Replacing side chains in an antibody Fv against a glutaredoxin domain-containing protein

Our target is a glutaredoxin domain-containing protein from Nitrososphaerota: MTVIFYGYKRCKTSREVEKALRKHGVELRFIDILSEPPSREVLTDLFKKYGIEGIVRRGKEDAKKVFEAWGLDGLLESLRREPGRLIRPIVIKGGEIYAGKDALSIIRPKNRGAGEE

Here is the starting Fv, with its heavy chain (HC) and light chain (LC) each numbered sequentially: VH: QVQLVESGPGRVKPSQTLSLTCTVSGDSIDSVDAGWNWIRQPAGKELEWIGRIYYMDYTRYNPSLKSRVTISVDRSKNEFSLTLNSVTAADTAVYFCGRTNSGNRLDYWGQGTLVTVSS VL: AIQMTQSPSTLSASVGDRVTITCRASQDISIRFAWYQQKPGKAPKLLIYDASKLQSGVPTRFSGSGSGTEFTLTISSLQPDDFASYYCQQRLGAYTFGRGTKVEIK

Computed backbone of the complex, before any changes:
């Protein structure tokens, strides 16, 4: 199953998550988040799961001000214009979205199939 | 069609707590696209915004009222509420609930409920 | 807080008149500005948002202009349904409203 991976090659967290997912056999479609930022629809889903503070890595106070003045539409447009401010990586598997190291839950067993220890 | 309906007591005694509820239909209180507002208008005076609650309980209050105001949601009833402490006669007004959309536009209003603060 | 100074307080006009209402913000609010209409005993109705954009269902005789600190609502040809109070609102920070303009029959 191919997983969409918005990352940045010079980002430590992106590299760590990418390596871990590939090591566990996850096939990734890597997209450079700085040159091809996620769509408004993807960022809306990310906001639903993580909120403002969870999706902004840099300039959280400015992001809150933008949200208060311009709503969700304004916040997401501002982040798409400066995608370096977004949390990364952003990972999409089968309609589920993950941010940062939370994406490692993709390879962590939740079912009984892996057993306990 | 989004509708908002205010409910609560029409009279509150000075120093007591005013509590109002807004029942929302045609939209979900958990909508990521919406903010849920309280606004009031004393007789013959300008509108005064009280505060707003967004998805994940993000709140913003009018600084002049912040120390006395709480806005909260009841997701099981699709409602949001206003609590205003220590009321005085100056808090007598028509209270409206309202929805802002994802562009922060206050596009739907309830019809309002009069609250009188008197002995 | 951002103060909104609205003028005039009352305006007498006849059907067919061109009506202009102004509002000034105490600081630059860009286009984060709206106009509302309110009739007695009813909730305000959004007319104009983002200073110049017409809300759905609002007649085209209403128009708004301005940015920064100065804003204008214009009714190009006053109709009987337009005798009401009009309020401006800033939407940059904690919302604040003007004191209103009552448009009355002459």
């Amino acid at each position: 199953m191919t997983v969409i991976f918005y990352g940045y090659k010079r980002c430590k967290t992106s590299r760590e998550v990418e390596k871990a997912l590939r090591k566990h056999g996850v096939e990734l479609r890597f997209i450079d988040i700085l040159s091809e930022p996620p769509s408004r629809e993807v960022l809306t889903d990310l906001f639903k799961k993580y909120g403002i503070e969870g999706i902004v890595r840099r300039g959280k106070e400015d992001a809150k001000k933008v949200f208060e003045a311009w709503g969700l539409d304004g916040l997401l447009e501002s982040l798409r214009r400066e995608p370096g401010r977004l949390i990364r990586p952003i990972v999409i598997k089968g309609g589920e979205i993950y941010a940062g190291k939370d994406a490692l839950s993709i390879i962590r067993p939740k079912n009984r199939g892996a057993g306990e220890e | 069609q989004v509708q908002l309906v205010e409910s609560g007591p029409g009279r509150v005694k000075p120093s007591q707590t005013l509590s109002l509820t807004c029942t929302v239909s045609g939209d979900s209180i958990d909508s990521v696209d919406a903010g849920w507002n309280w606004i009031r208008q004393p007789a013959g005076k300008e509108l005064e915004w009280i505060g707003r609650i967004y998805y994940m309980d993000y709140t913003r209050y009018n600084p002049s009222l912040k120390s006395r105001v709480t806005i909260s949601v009841d997701r099981s009833k699709n409602e949001f509420s206003l609590t205003l402490n220590s009321v005085t006669a100056a808090d007598t007004a028509v209270y409206f609930c309202g929805r802002t959309n994802s562009g922060n536009r206050l596009d739907y209003w309830g019809q309002g409920t009069l609250v009188t603060v008197s002995s | 807080a951002i103060q909104m100074t609205q003028s005039p307080s009352t305006l007498s006009a006849s059907v067919g008149d061109r009506v202009t209402i102004t509002c000034r913000a105490s600081q630059d609010i860009s286009i984060r500005f709206a106009w509302y209409q309110q009739k007695p005993g009813k909730a305000p109705k959004l007319l104009i948002y983002d200073a110049s954009k017409l809300q759905s269902g609002v007649p085209t005789r209403f128009s708004g202009s301005g940015s920064g600190t100065e804003f204008t609502l214009t009714i190009s040809s006053l109709q009987p349904d337009d005798f009401a109070s009009y309020y401006c609102q800033q939407r940059l920070g904690a919302y604040t409203f003007g004191r209103g303009t009552k448009v009355e029959i002459k």

Every structure and every change in binding you will hear about is a computed prediction, not a measurement.

We begin with HC D33W and HC Y54L. In the parent sequence, Asp33 of CDR-H1 just grazes the target's Arg40 and Leu72, while Tyr54 of CDR-H2 rests against its Phe67. The pair is predicted to weaken binding, so we keep the parent. The mutant has no reliable bound structure. Leucine may cover Phe67 less well than a ring does, or tryptophan may be too bulky, but we cannot separate the two.

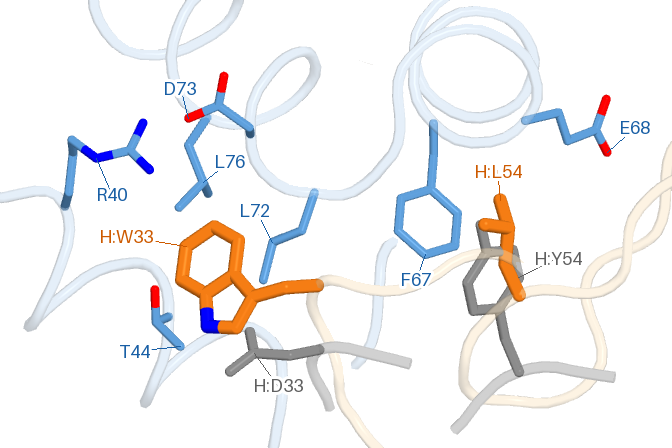
HC D33W and Y54L near target Arg40, Phe67 and Leu72, with old side chains in gray, new ones in orange and target residues in blue. These views use one predicted model apiece and draw its polar contacts as dashes; the text follows the consensus of the predictions, so the two can differ.

Next come HC Y58L and HC S102N. Tyr58 lies against target Phe47 and Ile52 and hydrogen bonds to the Ile52 backbone. Ser102, in CDR-H3, makes backbone-to-backbone hydrogen bonds with target Leu72 and Asp73, and also bonds to the Asp73 side chain. Together, these replacements are predicted to weaken binding. How the mutant would sit is uncertain, though leucine has no hydroxyl to offer, and asparagine may be too long for so close an approach.

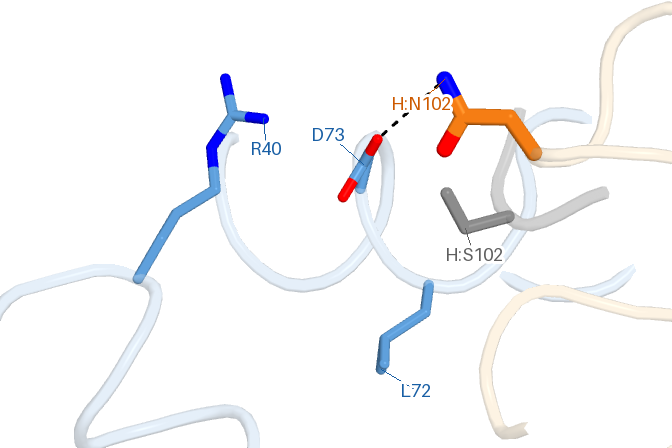
HC S102N beside target Arg40, Leu72 and Asp73.

Now take HC M56Y. Met56 brushes the target's Phe47, Lys48, Tyr50 and Gly51. Tyrosine here is predicted to weaken binding, and no dependable complex emerges. Perhaps a flexible methionine fits along this edge where a rigid ring cannot.

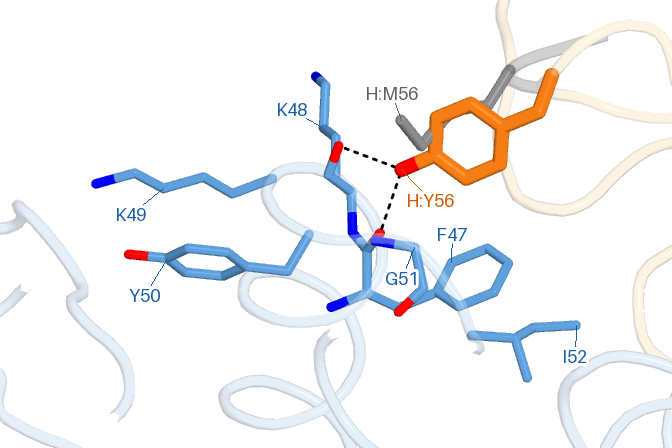
HC M56Y alongside the target stretch from Phe47 to Ile52.

HC V32L and HC Y54F are both conservative replacements. Val32 nestles among target Phe47, Lys48 and Leu72, and Tyr54 meets Phe67. The prediction is that they weaken binding. With no trustworthy structure, we can only suggest that valine's space is too tight for leucine, or that the tyrosine hydroxyl matters.

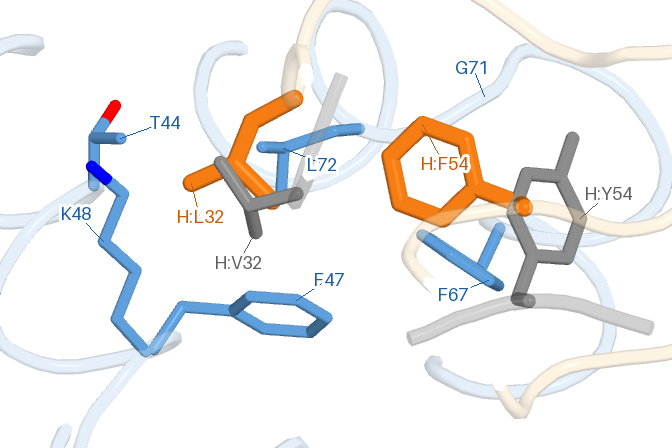
HC V32L and Y54F with target Phe47, Lys48, Phe67 and Leu72.

HC R52D reverses the charge of an arginine that only skims the target's Glu68. This is predicted to weaken binding, and the mutant cannot be placed with confidence. Charge acts beyond direct contact, so an aspartate this near a glutamate plausibly repels it.

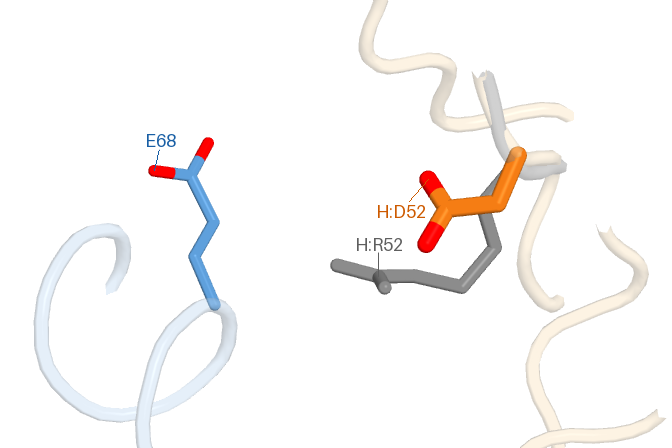
HC R52D near target Glu68, with the mutant overlaid on the parent's bound structure.

With HC Y58Q we return to the tyrosine that touches target Phe47 and Ile52. On its own, this replacement is predicted to weaken binding, again leaving the complex unresolved. Glutamine can still form hydrogen bonds, so I suspect that what it lacks is the broad face of the ring.

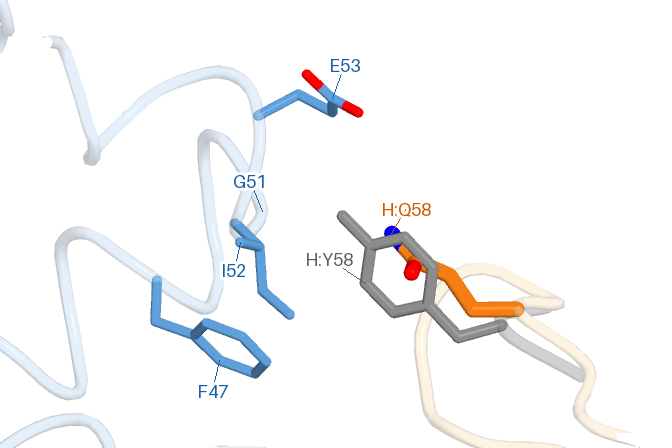
HC Y58Q beside target Phe47, Gly51 and Ile52.

Let's change both chains, with HC R60E and LC R32L. HC Arg60 lies against target Glu68 and forms a salt bridge with it. LC Arg32 hydrogen bonds to the backbone of target Ala69 and leans on Trp70. The combination is predicted to weaken binding and gives no convincing complex. Either could be responsible, since glutamate would face a like charge and leucine's side chain cannot donate a hydrogen bond. The starting sequence is still our parent.

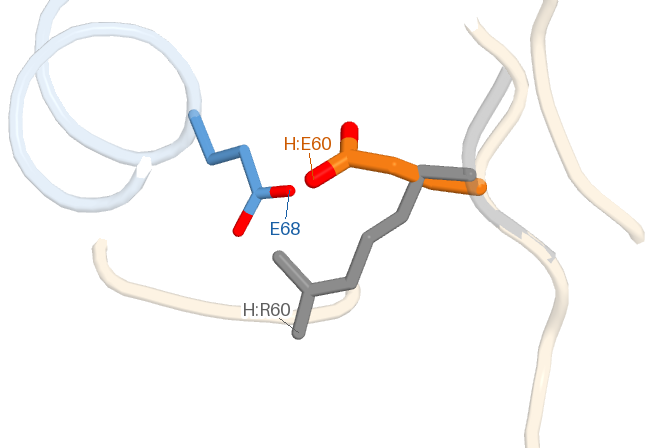
HC R60E near target Glu68, with the mutant superimposed on the parent complex.

Consider LC S30Y with LC R91Y. Ser30, in CDR-L1, has no lasting contact with the target, and Arg91, in CDR-L3, is only lightly in touch with its Glu68 and Ala69. This mutant is predicted to strengthen binding greatly, and it becomes the parent sequence. Tyr30 now lies against target Trp70, while Tyr91 merely grazes Ala69. Meanwhile, LC Ile31 leaves Trp70, and HC Asn104 loses its hydrogen bond to the Ala69 backbone. An aromatic partner for the tryptophan is an appealing explanation, but neither tyrosine is tested alone.

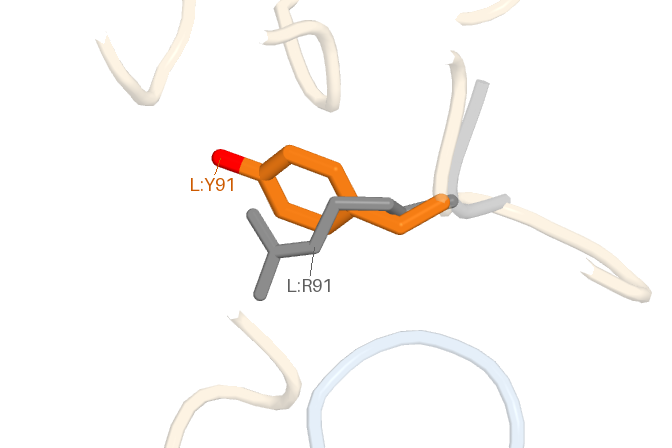
LC R91Y, with no target residue close enough to be drawn.

LC I31E puts an acid in place of that isoleucine, which now has no steady partner on the target. Predicted binding is essentially unchanged, so the parent stays. Glu31 does rest against target Trp70, and HC Arg60 trades its salt bridge with Glu68 for a hydrogen bond to that residue's backbone. Notice that a new contact need not bring a gain.

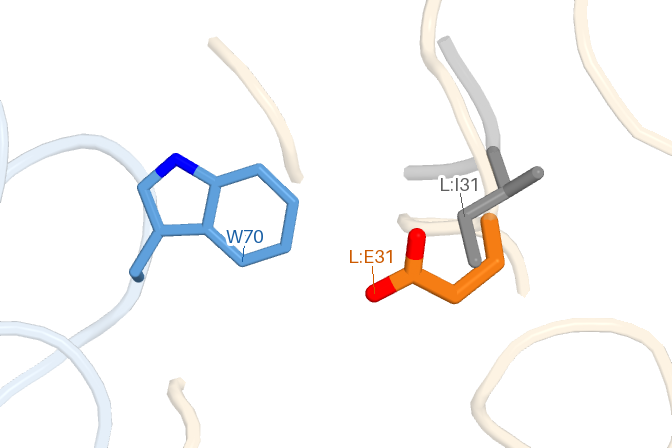
LC I31E next to target Trp70.

HC N101D changes a CDR-H3 asparagine that makes no persistent contact with the target. It is predicted to strengthen binding, and we carry it forward. Asp101 makes no such contact either, so the contacts do not explain this result. It might help set the shape of the loop that presents Ser102.

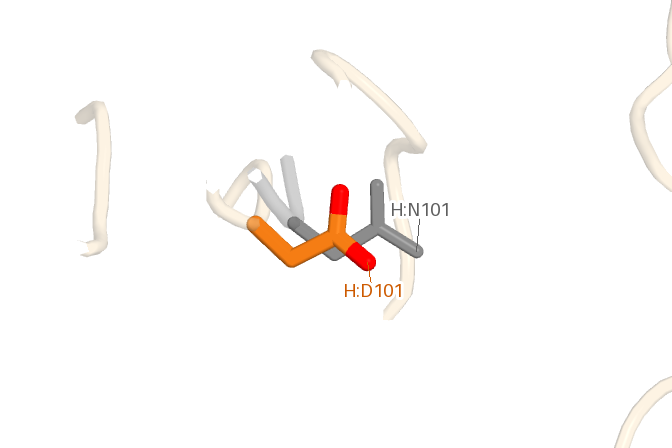
HC N101D, with no target residue near enough to show.

Now we combine HC S102R with LC Y91S. Ser102 holds its hydrogen bonds to target Leu72 and Asp73, and Tyr91 is at the fringe of Ala69. The mutant is predicted to weaken binding sharply, and its position on the target is unclear. Arginine may crowd the closely paired backbones, although losing the tyrosine's bulk could matter too.

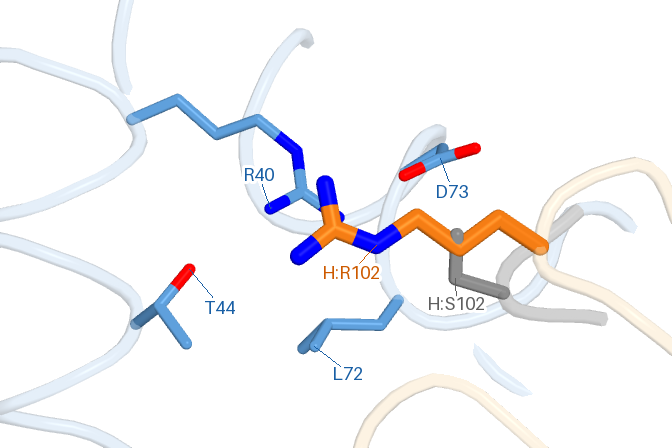
HC S102R among target Arg40, Thr44, Leu72 and Asp73, with the mutant laid over the parent complex.

What about HC Y58L with HC R60N? In the current parent, Tyr58 touches target Ile52 and bonds to its backbone, while Arg60 rests on Glu68. These replacements are predicted to weaken binding. Leu58 shifts to target Phe67, and Asn60 both touches Glu68 and hydrogen bonds to it. Those contacts apparently fail to make up for leaving Ile52 and giving up a positive charge beside the glutamate.

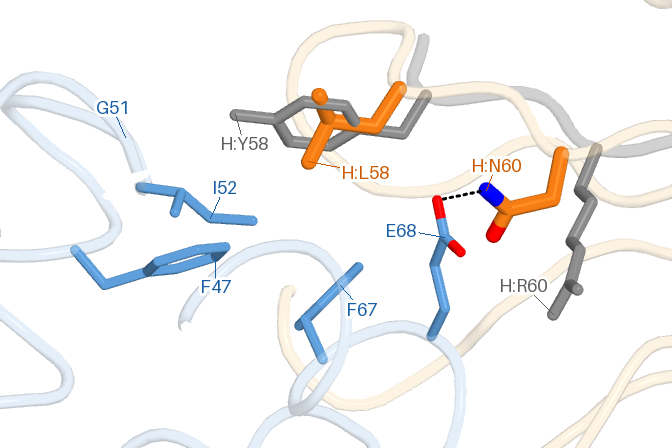
HC Y58L and R60N with target Phe47, Ile52, Phe67 and Glu68.

HC R60Y and LC R32L revisit the two arginines, the first against target Glu68, the second against Trp70 and bonded to the Ala69 backbone. This pairing is predicted to weaken binding severely, with no credible bound arrangement. The likely cost is losing long, positively charged hydrogen bond donors at this patch, though we cannot say which matters more.

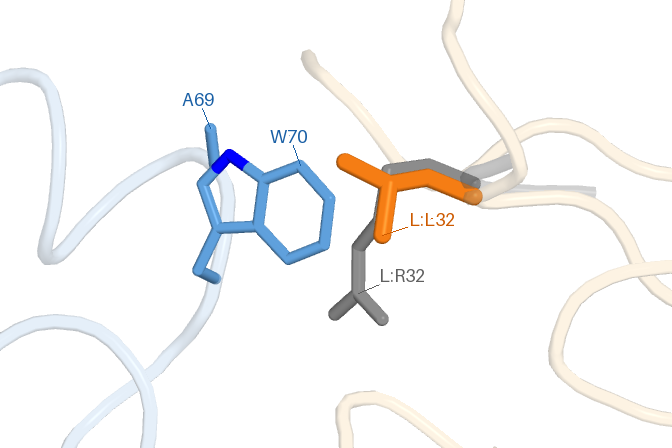
LC R32L near target Ala69 and Trp70, with the mutant superimposed on the parent complex.

We turn to HC D33F and HC G103S. In this parent, Asp33 forms a salt bridge with target Arg40, and Gly103 makes only glancing contact with Trp70 and Asp73. The two are predicted to strengthen binding, giving us a new parent sequence. Phe33 gives up the salt bridge and settles against target Thr44 and Leu72, while Ser103 adds a hydrogen bond to Asp73. Covering nonpolar surface may be worth more than the ion pair, and a small hydroxyl suits a carboxylate, but either replacement could supply the gain. Recall that tryptophan at 33 fared differently alongside Y54L, so we cannot assume any ring will do.

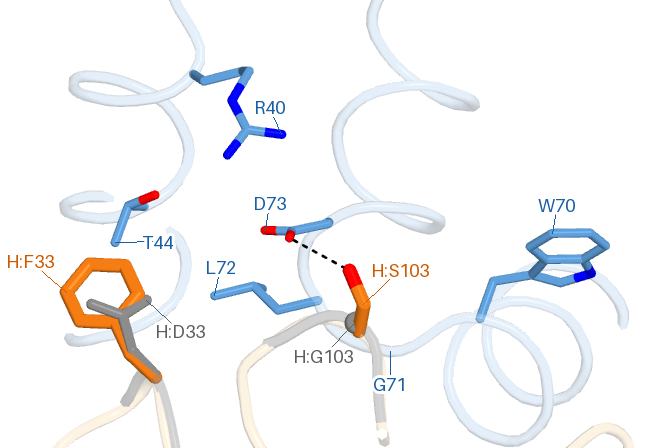
HC D33F and G103S with target Arg40, Thr44, Leu72 and Asp73.

HC G35S adds a small side chain to a CDR-H1 glycine that has no regular contact with the target. It is predicted to weaken binding by a large margin. Ser35 makes no steady contact either, but HC Tyr54 loses its hold on target Phe47. The effect is probably indirect: there may be no room for a side chain here without displacing the neighboring loop.

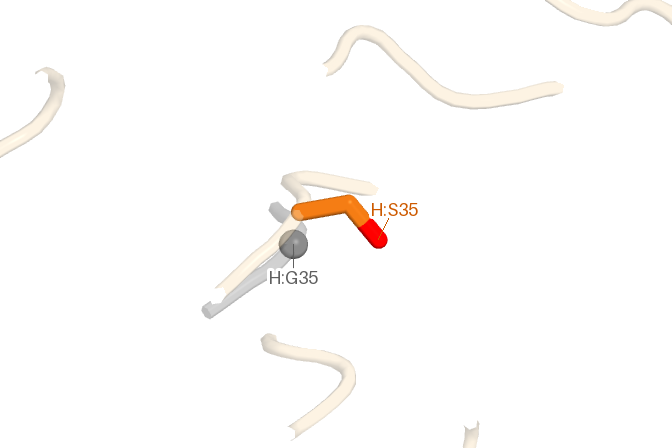
HC G35S, with no target residue within drawing range.

In HC D107I with LC I31E, neither original residue has a stable contact with the target. The pair is predicted to leave binding about where it was, and we retain the parent. Ile107 stays clear of the target, and Glu31 just brushes Trp70. Elsewhere, HC Tyr55 gains contact with target Phe47, and HC Tyr58 regains its packing and backbone hydrogen bond at Ile52, without a net benefit. Both replaced positions seem tolerant, presumably because they are peripheral.

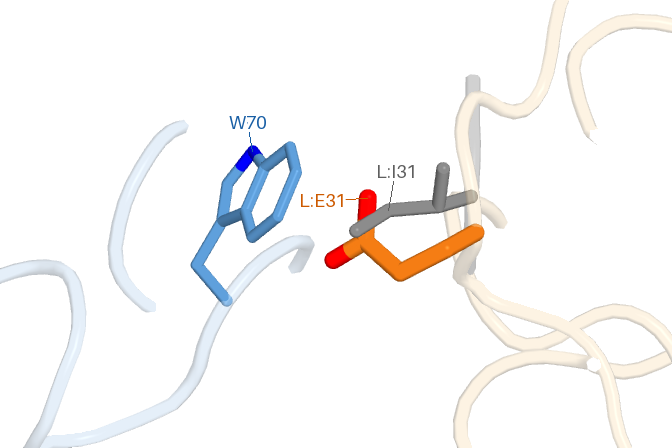
LC I31E beside target Trp70.

HC S102R and HC S103W enlarge the adjacent serines. Both hydrogen bond to target Asp73, and Ser102 also pairs with the backbone of Leu72 and Asp73. The prediction is that this mutant weakens binding drastically. Arg102 forms a salt bridge with Asp73, and both new side chains press against that aspartate, but the serines' hydrogen bonds are gone, backbone pairing included. HC Asn104 gains contact with target Ala69 and Trp70 while losing its bond to the Phe67 backbone, and HC Tyr54 comes off Phe47. Bulk seems to disturb a close fit that the salt bridge cannot replace.

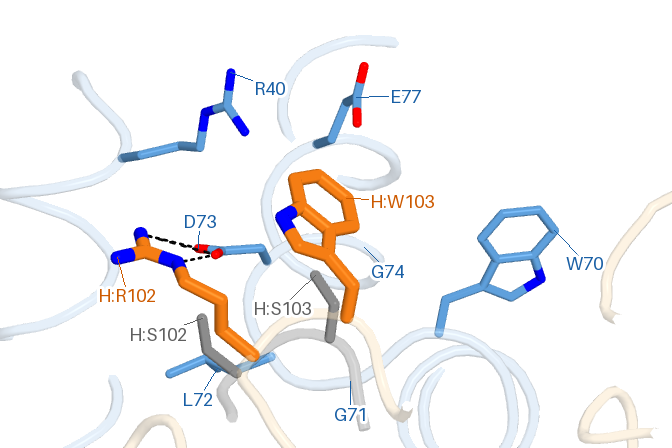
HC S102R and S103W around target Trp70, Leu72 and Asp73.

So the parent sequence stands as our best design. It carries HC D33F, N101D and G103S with LC S30Y and R91Y, and it is predicted to bind far more strongly than the starting Fv, with a confidently modelled interface.

Here is its sequence: VH: QVQLVESGPGRVKPSQTLSLTCTVSGDSIDSVFAGWNWIRQPAGKELEWIGRIYYMDYTRYNPSLKSRVTISVDRSKNEFSLTLNSVTAADTAVYFCGRTDSSNRLDYWGQGTLVTVSS VL: AIQMTQSPSTLSASVGDRVTITCRASQDIYIRFAWYQQKPGKAPKLLIYDASKLQSGVPTRFSGSGSGTEFTLTISSLQPDDFASYYCQQYLGAYTFGRGTKVEIK

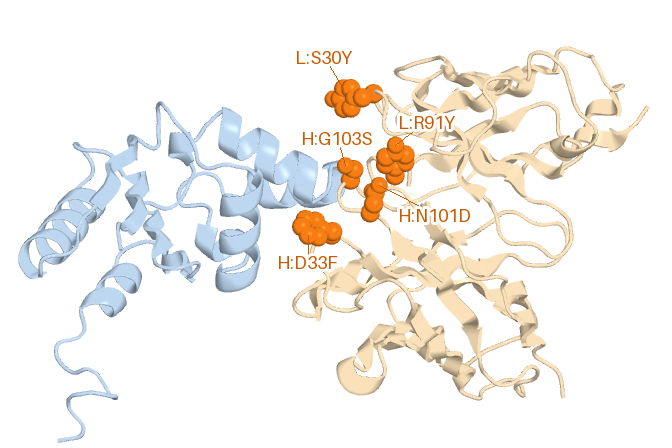
The whole final complex, with the target in pale blue, the binder in pale orange and the side chains that differ from the start as orange spheres.

What, then, does this target want? On the largely nonpolar helical surface formed by its Thr44, Phe47, Lys48, Phe67 and Leu72, the predictions favor a compact valine at HC 32 and aromatic rings at HC 33 and 54, with HC Tyr55 bonding to the Lys48 backbone. At target Leu72 and Asp73, they favor small hydrogen-bonding residues, HC Ser102 and Ser103, while HC Asn104 reaches the backbone of Phe67 and Glu68. Around target Glu68, Ala69 and Trp70, they favor keeping the arginines at HC 52, HC 60 and LC 32, with LC Leu92 resting on Ala69.

The predictions also favor residues with little or no steady contact in the final complex: HC Gly35, Met56, Tyr58 and Asp101, and the LC tyrosines at 30 and 91 taken as a pair. They argue against acids facing target Glu68, bulky side chains at the HC 102 and 103 pair, a ring at HC 56, losing the ring at HC 58, and adding even a small side chain at HC 35.